The binder covers a surface where two helical stretches of the target meet an exposed loop, forming a largely hydrophobic patch edged by charged side chains. The target is a HyaD/HybD family hydrogenase maturation endopeptidase from Chloroflexota, and the binder is an 89-residue helical minibinder.

Target sequence: MTAKTKTLILGVGNLLLSDEGVGVRVIEQLQKGYALPDEVHILDGGTMGLDLLYHLEGVRRLLIIDAVETGKEPGTLIRMTGDEVPAFLSLKISPHQIGIPDMLFAAKLKDLYPDEVVLLGVQPGLIETGLNLSPPVAARVEPLIAQAVKELERWGLQVKKKQ

Starting binder: MTREELRKKIIEEIKEIVENIKDFKEKLKYMYELVKAQGEAGLSIPEIREIFFELLEELFEENPQYTEKEQKPHYIIFKLALFDWKHAQ

Structure prediction before any mutation:
């Protein structure tokens, strides 16, 4: 935990379910390949549920990377910003599961919703037990990393590729 | 108190929260107090989860004027209230 976290990059998904793990894979590669300012933290949001709320305290900028059902071709990229991100992501009615939309709605109720929220999504093609991304989604990992870097730069953060 | 008597007490409070409180932050406040009261009376987290979920489902089944979009925030408020109670211990 750091009291200086003003920018949080959140990768979401289950690495054991093929394309559902793409958000986590992108943040792993971003963290491995880039030097980030001290105020920027990367978090695997995998199974945290509402525990993610504790990671939003003091956070002003949130970047979410996730597999998102859009009804389009596998690998289709989407960018969504602002207060409309939770409405774009479907709310689930399962009493035993908390998704990102549920956490974001809860964040609004707790006055923890960041000033800047950006969702970078990719349409999954394969969601089944497995450790590999489908080809159309795998091809989007590098573009998603590049877009994530652009979002950080748009926020005025200096990001350097590691050698 | 029997399960039926407990459910009757809780549903009346849930109805008040859903029907007569408009602000979602206020709904969360009252839902938390209701959840807390059950925990202090000795109900476990799983027991509270099951009872409240069942009662919310019954309420919305009996009140079809609430669209799915209108129902969902109430489930989230309950989940958050239960989460807050779990972590206050």
């Amino acid at each position: 935990m750091t009291a200086k976290t003003k920018t949080l990059i959140l990768g979401v998904g289950n690495l054991l379910l093929s394309d559902e793990g793409v958000g986590v894979r992108v943040i792993e590669q971003l963290q491995k390949g880039y030097a980030l300012p001290d105020e920027v933290h990367i978090l695997d949001g995998g199974t945290m549920g509402l525990d993610l709320l504790y990671h939003l305290e003091g956070v002003r900028r949130l970047l979410i990377i996730d597999a998102v059902e859009t009804g389009k071709e596998p690998g289709t990229l989407i960018r969504m910003t602002g207060d409309e991100v939770p409405a774009f992501l479907s709310l689930k009615i399962s009493p035993h599961q908390i998704g990102i939309p549920d956490m974001l709605f809860a964040a609004k109720l707790k006055d923890l919703y960041p000033d800047e929220v950006v969702l970078l999504g990719v349409q999954p093609g394969l969601i089944e037990t497995g450790l590999n991304l489908s080809p159309p989604v795998a091809a989007r990992v590098e573009p998603l990393i590049a877009q994530a870097v652009k979002e950080l730069e748009r926020w005025g953060l200096q990001v350097k590729k590691k050698q | 108190m029997t399960r039926e008597e407990l459910r009757k007490k809780i549903i009346e409070e849930i109805k008040e929260i859903v029907e007569n409180i408009k602000d979602f932050k206020e709904k969360l406040k009252y839902m938390y107090e209701l959840v807390k009261a059950q925990g202090e009376a000795g109900l476990s987290i799983p027991e509270i989860r099951e009872i409240f979920f069942e009662l919310l489902e019954e309420l919305f089944e009996e009140n079809p004027q609430y669209t799915e979009k209108e129902q969902k925030p109430h489930y989230i408020i309950f989940k958050l209230a239960l989460f807050d109670w779990k972590h206050a211990q």

All structures and changes in binding here come from computation, not measurement. Each design makes substitutions in the parent sequence, meaning the best binder so far, and is compared with it.

## Design 1: Pro73Trp

In the computational screen, Pro73Trp is predicted to leave binding about the same. Proline and tryptophan at this helix 4 position both rest against target Phe105. Binder Lys72 gains a contact with target Asp102 while binder Leu80 loses one with target Lys110, and the larger ring is not kept.

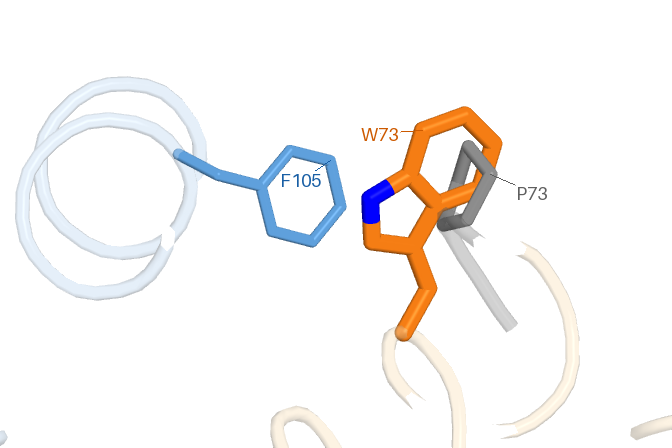
Pro73Trp beside target Phe105, with the old side chain gray, the new one orange and target residues blue. Here and below, any dashes link polar atoms that lie close in one sampled model; only those that persist from model to model count as bonds in the text.

## Design 2: Phe24Leu/Lys79Arg

With Phe24Leu/Lys79Arg, predicted affinity stays near the parent's. On helix 2, leucine still meets target Phe105. On helix 4, arginine stays against target Ile98 but hydrogen-bonds to the backbone of target His96 instead of Gln97. Both replacements seem to do much the same job as before, and the parent stands.

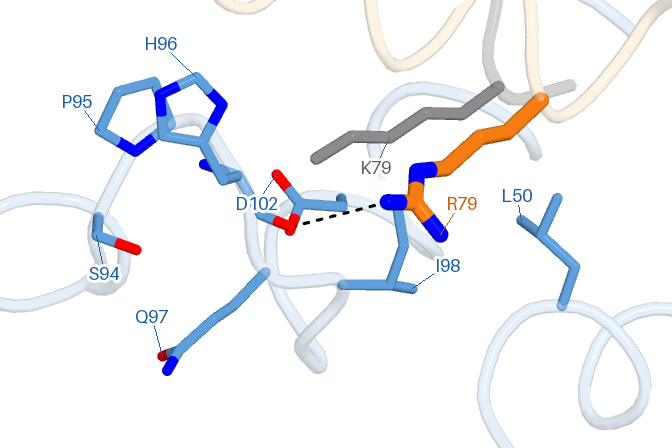
Lys79Arg against the target loop from Ser94 to Ile98.

## Design 3: Arg49Pro

As a result of Arg49Pro, predicted affinity falls sharply, and the binder cannot be placed with confidence. Binder Arg49 has no lasting contact with the target, so a lost interaction does not explain this. More likely, proline disrupts helix 3, since it cannot donate a backbone hydrogen bond.

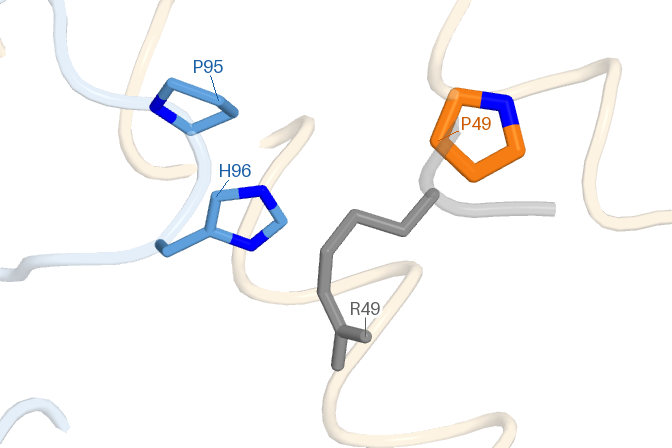
Arg49Pro laid onto the parent's pose, near target Pro95 and His96.

## Design 4: Asp84Tyr/His87Val

In this binder, Asp84Tyr/His87Val greatly reduces modelled binding and leaves no reliable complex. In the parent's helix 4, Asp84 forms a salt bridge with target Lys110, while His87 only grazes target Asp51 and Tyr54. Losing the charge pair is a plausible cause, though the substitutions are not separated.

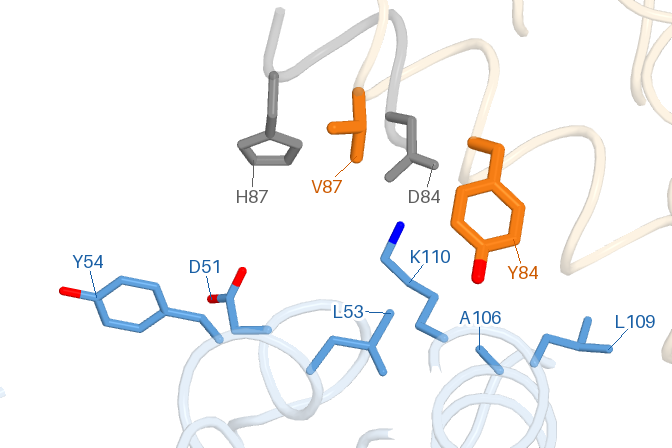
Asp84Tyr/His87Val with target Asp51, Tyr54 and Lys110.

## Design 5: Phe24Val/Lys25Ile

The screen predicts much weaker binding for Phe24Val/Lys25Ile, with an uncertain binding mode. In the parent, Phe24 meets target Phe105, and Lys25 lies along target Leu109 and pairs with target Asp111. The replacements remove that charge and put two beta-branched residues in helix 2, either of which could hurt.

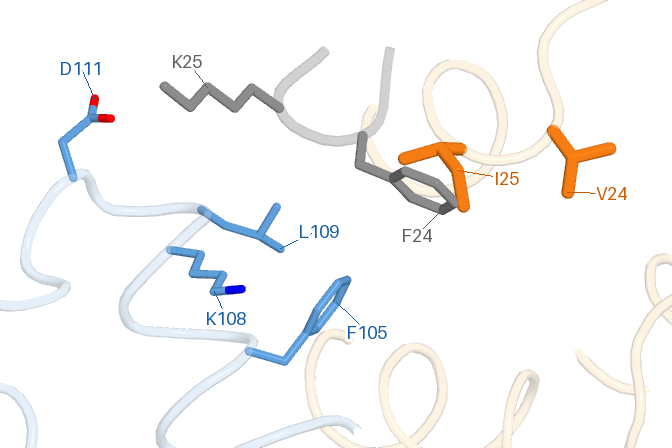
Phe24Val/Lys25Ile overlaid on the parent's pose, beside target Phe105, Leu109 and Asp111.

## Design 6: Lys25Asn

With Lys25Asn, computed affinity is far below the parent's. Asparagine only brushes target Leu109 and loses the salt bridge to target Asp111, and a new contact between binder Glu57 and target His96 does not compensate. This single substitution suggests that lysine's reach, its charge, or both matter here.

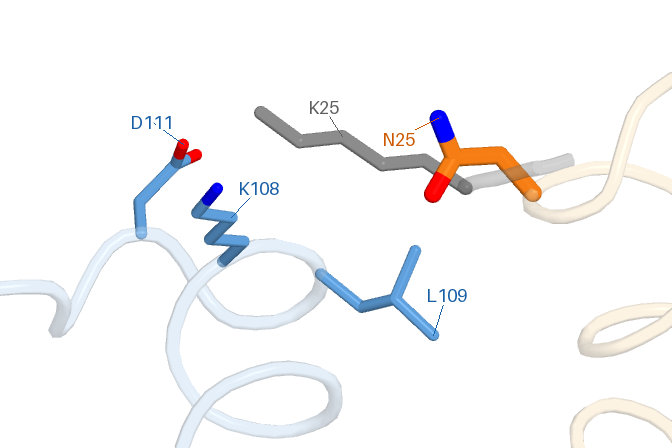
Lys25Asn facing target Lys108, Leu109 and Asp111.

## Design 7: Lys25Val/Ile76Leu/Lys79Val

As a result of Lys25Val/Ile76Leu/Lys79Val, expected affinity drops steeply, and no dependable pose emerges. Valines can supply neither the salt bridge to target Asp111 nor the hydrogen bond to the backbone of target Gln97. Leucine also reshapes the side chain facing target Asp102 and Phe105, so the blame cannot be apportioned.

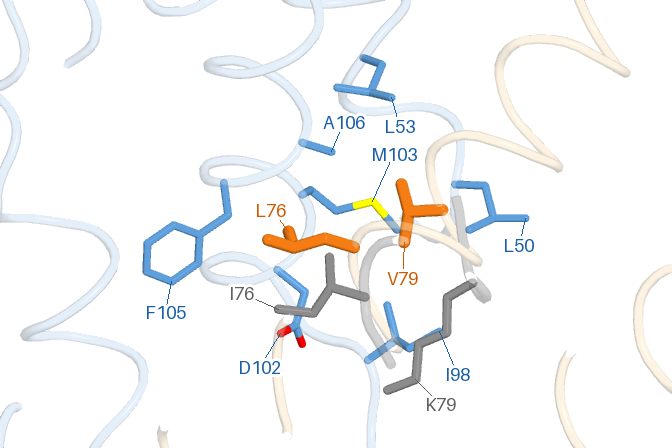
Ile76Leu and Lys79Val among target Ile98, Asp102 and Phe105.

## Design 8: Asp84Pro

Here Asp84Pro severely reduces predicted binding, leaving the binder's placement unresolved. Proline removes the charge that pairs with target Lys110 and probably distorts helix 4 as well. Both designs that replace binder Asp84 fare badly, although neither tests the salt bridge alone.

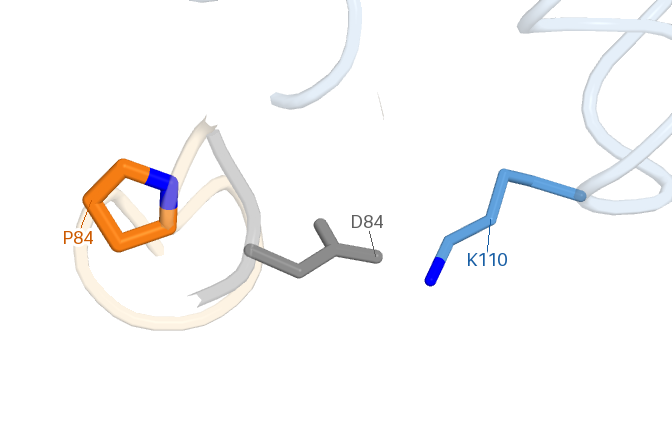
Asp84Pro superimposed on the parent's pose, next to target Lys110.

## Design 9: Glu68Ile/Leu80Gly

In the screen, Glu68Ile/Leu80Gly is predicted to weaken binding greatly, and no trustworthy complex results. Binder Glu68 has no consistent target contact, whereas Leu80, further along helix 4, nestles against target Ala106, Leu109 and Lys110. Glycine would empty that space and loosen the helix, though Glu68Ile may contribute too.

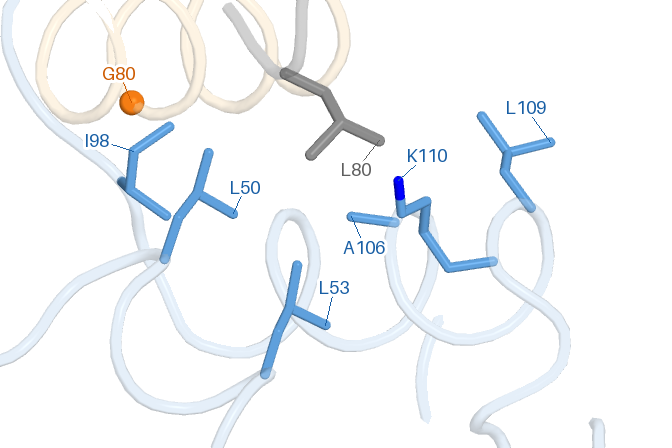
Leu80Gly laid onto the parent's pose, facing target Ala106, Leu109 and Lys110.

## Design 10: Lys25Ala/Lys79Phe

With Lys25Ala/Lys79Phe, predicted affinity is much diminished and the pose is in doubt. Alanine cannot pair with target Asp111, and phenylalanine cannot hydrogen-bond to the backbone of target Gln97. The result fits the sensitivity of binder position 25 in design 6.

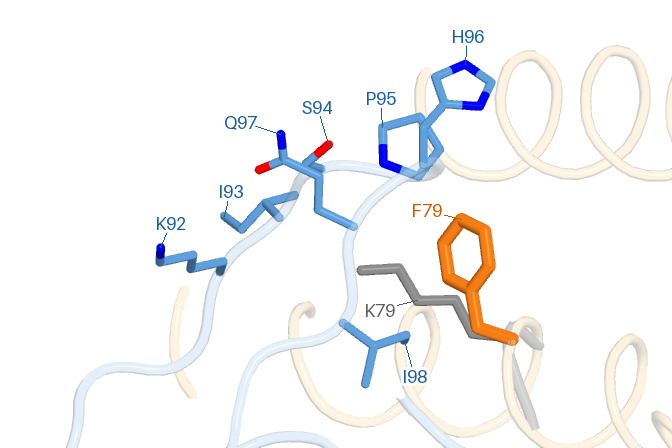
Lys79Phe overlaid on the parent's pose, along the target loop from Lys92 to Ile98.

## Design 11: Lys79Phe/Leu80Ile/Phe83Asn

After Lys79Phe/Leu80Ile/Phe83Asn, modelled affinity roughly holds. The three positions retain contact with target Ile98, Ala106 and Tyr54 respectively but lose their other partners, while binder Lys72 gains a hydrogen bond to the backbone of target Ser94. The contacts do not fully explain this tolerance, which does point toward Lys25Ala as the larger problem in design 10. The parent is unchanged.

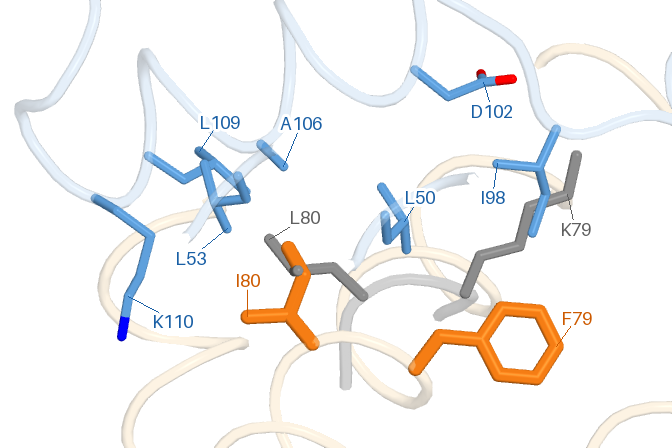
Lys79Phe and Leu80Ile with target Leu50, Ile98 and Ala106.

## Design 12: Ile76Thr

In this binder, Ile76Thr boosts predicted binding. Isoleucine on helix 4 presses a purely nonpolar side chain against target Asp102 and Phe105. Threonine keeps both contacts and hydrogen-bonds to the aspartate, probably making a better neighbour for its carboxylate. Binder Lys79 also gains a salt bridge to target Asp102, and binder Lys72 a hydrogen bond to the backbone of target Ser90. This becomes the parent sequence.

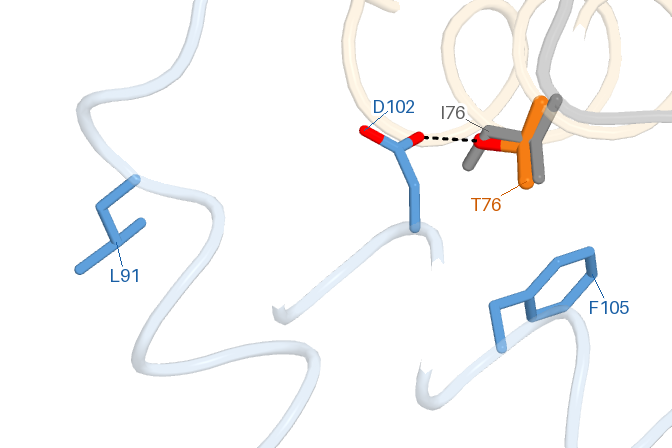
Ile76Thr beside target Leu91, Asp102 and Phe105.

## Design 13: Phe24Tyr/Lys72Gly

The screen predicts stronger binding for Phe24Tyr/Lys72Gly. Tyrosine maintains the contact with target Phe105, while glycine gives up the bond to target Ser90 and merely skims target Ile93. Elsewhere, binder Phe53 meets target Pro95, and binder Lys79 adds a hydrogen bond to the backbone of target Ser94. A closer fit to the loop may be responsible, but neither substitution can be credited alone. Both are carried forward.

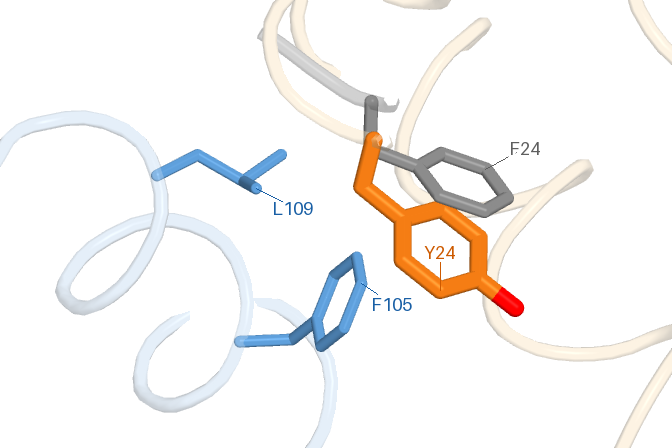
Phe24Tyr next to target Phe105 and Leu109.

## Design 14: Leu80Val

With Leu80Val, the parent's computed affinity is essentially retained. Valine still touches target Ala106 and exchanges target Lys110 for Leu50. A smaller aliphatic side chain appears adequate here, but the parent keeps leucine.

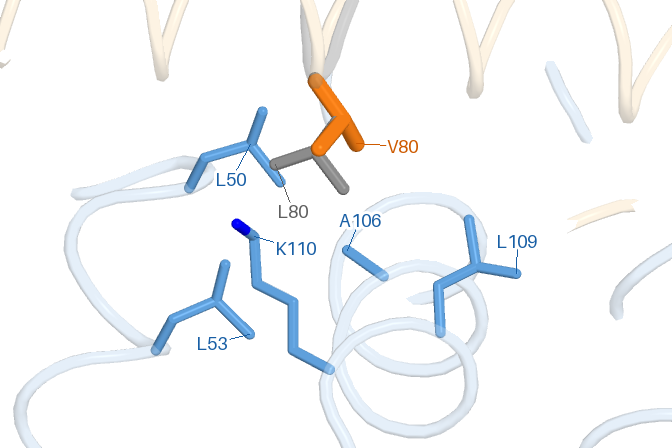
Leu80Val among target Leu50, Ala106 and Lys110.

## Design 15: Glu57Asn/Tyr75Ile/Lys79Val

As a result of Glu57Asn/Tyr75Ile/Lys79Val, predicted affinity decreases sharply. Valine touches target Leu50 and Ile98 but loses lysine's hydrogen bonds to the target backbone at Ser94 and Gln97, and its salt bridge to target Asp102. Binder positions 53, 57 and 75 also let go of the target's Pro95 and His96 segment. This broad loss of grip on the loop probably explains the drop.

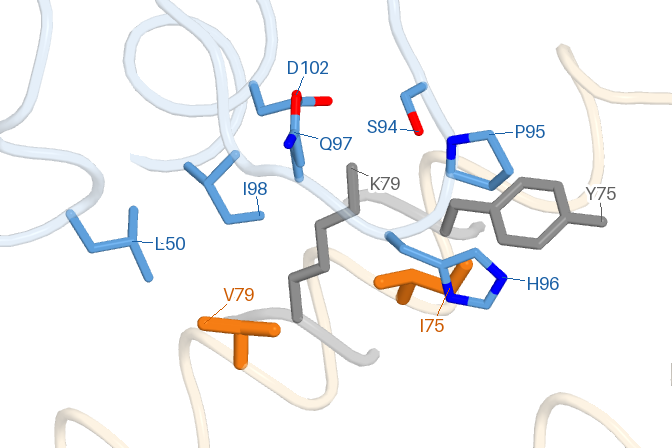
Tyr75Ile and Lys79Val with target Pro95, Gln97, Ile98 and Asp102.

## Design 16: Tyr24Asn/Lys79Gln

In this binder, Tyr24Asn/Lys79Gln hardly alters expected binding. Asparagine still reaches target Phe105, while glutamine keeps only target Ile98 among lysine's partners. Binder Leu28 and Phe53 lose contact with target Leu109 and Pro95 respectively. The contacts leave unclear why these losses cost so little, and the parent stays.

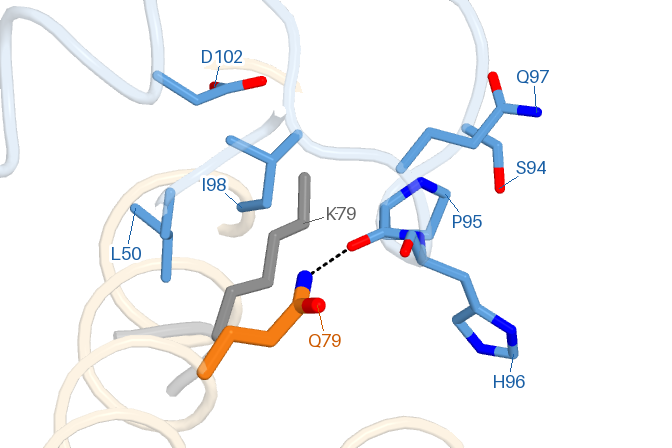
Lys79Gln near target Ser94, Gln97, Ile98 and Asp102.

## Design 17: Glu57Asp/Gly72Lys/Lys79Gln

In the screen, Glu57Asp/Gly72Lys/Lys79Gln is predicted to strengthen binding. On helix 3, aspartate hydrogen-bonds to target His96, which glutamate only grazed. Glutamine again keeps just target Ile98, but the restored Lys72 takes over much of the old lysine's role: it lies against target Pro95, bonds to the backbone of Gln97 and pairs with Asp102.

Binder Tyr75 and Ile77 gain contacts with target His96 and Leu109, while binder Thr76 loses its hydrogen bond and the Leu28 and Phe53 losses of design 16 recur. The benefit may come from this reorganization as a whole, and all three substitutions are kept.

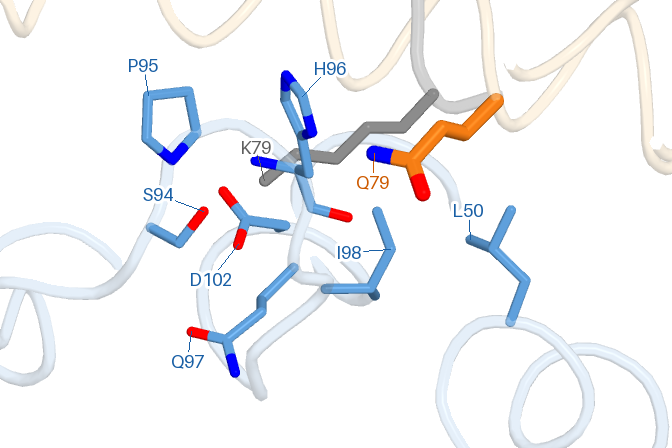
Lys79Gln beside target Pro95, His96, Gln97, Ile98 and Asp102.

## Design 18: Phe53Asp/Pro73Val

With Phe53Asp/Pro73Val, predicted affinity remains about level with the parent's. Aspartate on helix 3 still contacts target His96, and valine still meets target Phe105. Binder Arg49 and Lys72 gain hydrogen bonds to the target backbone at His96 and Ser94, while binder Ile77 loses target Leu109. Neither substitution is adopted.

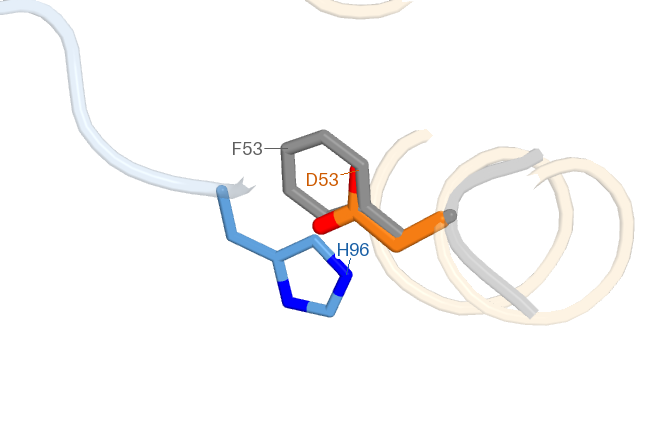
Phe53Asp next to target His96.

## What this target wants

The best design overall is design 17, which differs from the start by Phe24Tyr/Glu57Asp/Ile76Thr/Lys79Gln. It is predicted to bind far better than the starting binder, with a confidently modelled interface.

Final binder: MTREELRKKIIEEIKEIVENIKDYKEKLKYMYELVKAQGEAGLSIPEIREIFFELLDELFEENPQYTEKEQKPHYTIFQLALFDWKHAQ

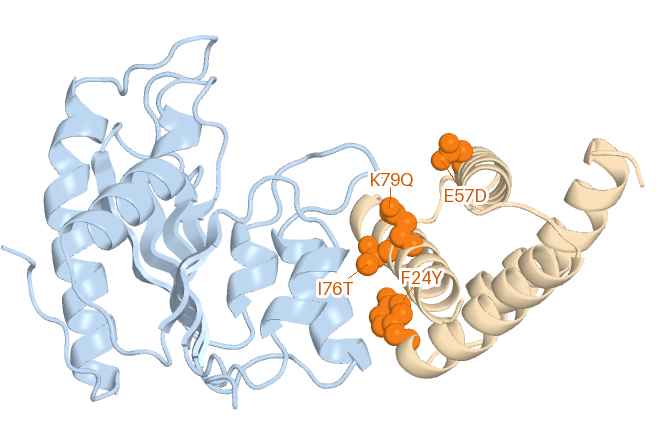
The final complex, with the target pale blue, the binder pale orange and side chains that differ from the start as orange spheres.

The predictions favor a hydrophobic centre with matched charges around it. Binder Lys25 pairs with target Asp111 and binder Asp84 with target Lys110, with the cleaner evidence for lysine. Binder position 80 suits an aliphatic side chain against target Ala106, whether leucine, isoleucine or valine. Binder positions 24 and 73 accept varied side chains against target Phe105.

Near target Asp102 and the adjoining loop, the predictions favor polar partners: threonine over isoleucine at binder position 76 and, in the best combination, Asp57, Lys72 and Gln79, with binder Tyr75 lying against target Pro95 and His96. They argue against replacing binder Lys25 or Asp84, putting proline at helical positions 49 or 84, and combinations that remove the side chain at 80 or strip polar and aromatic contacts from the loop together.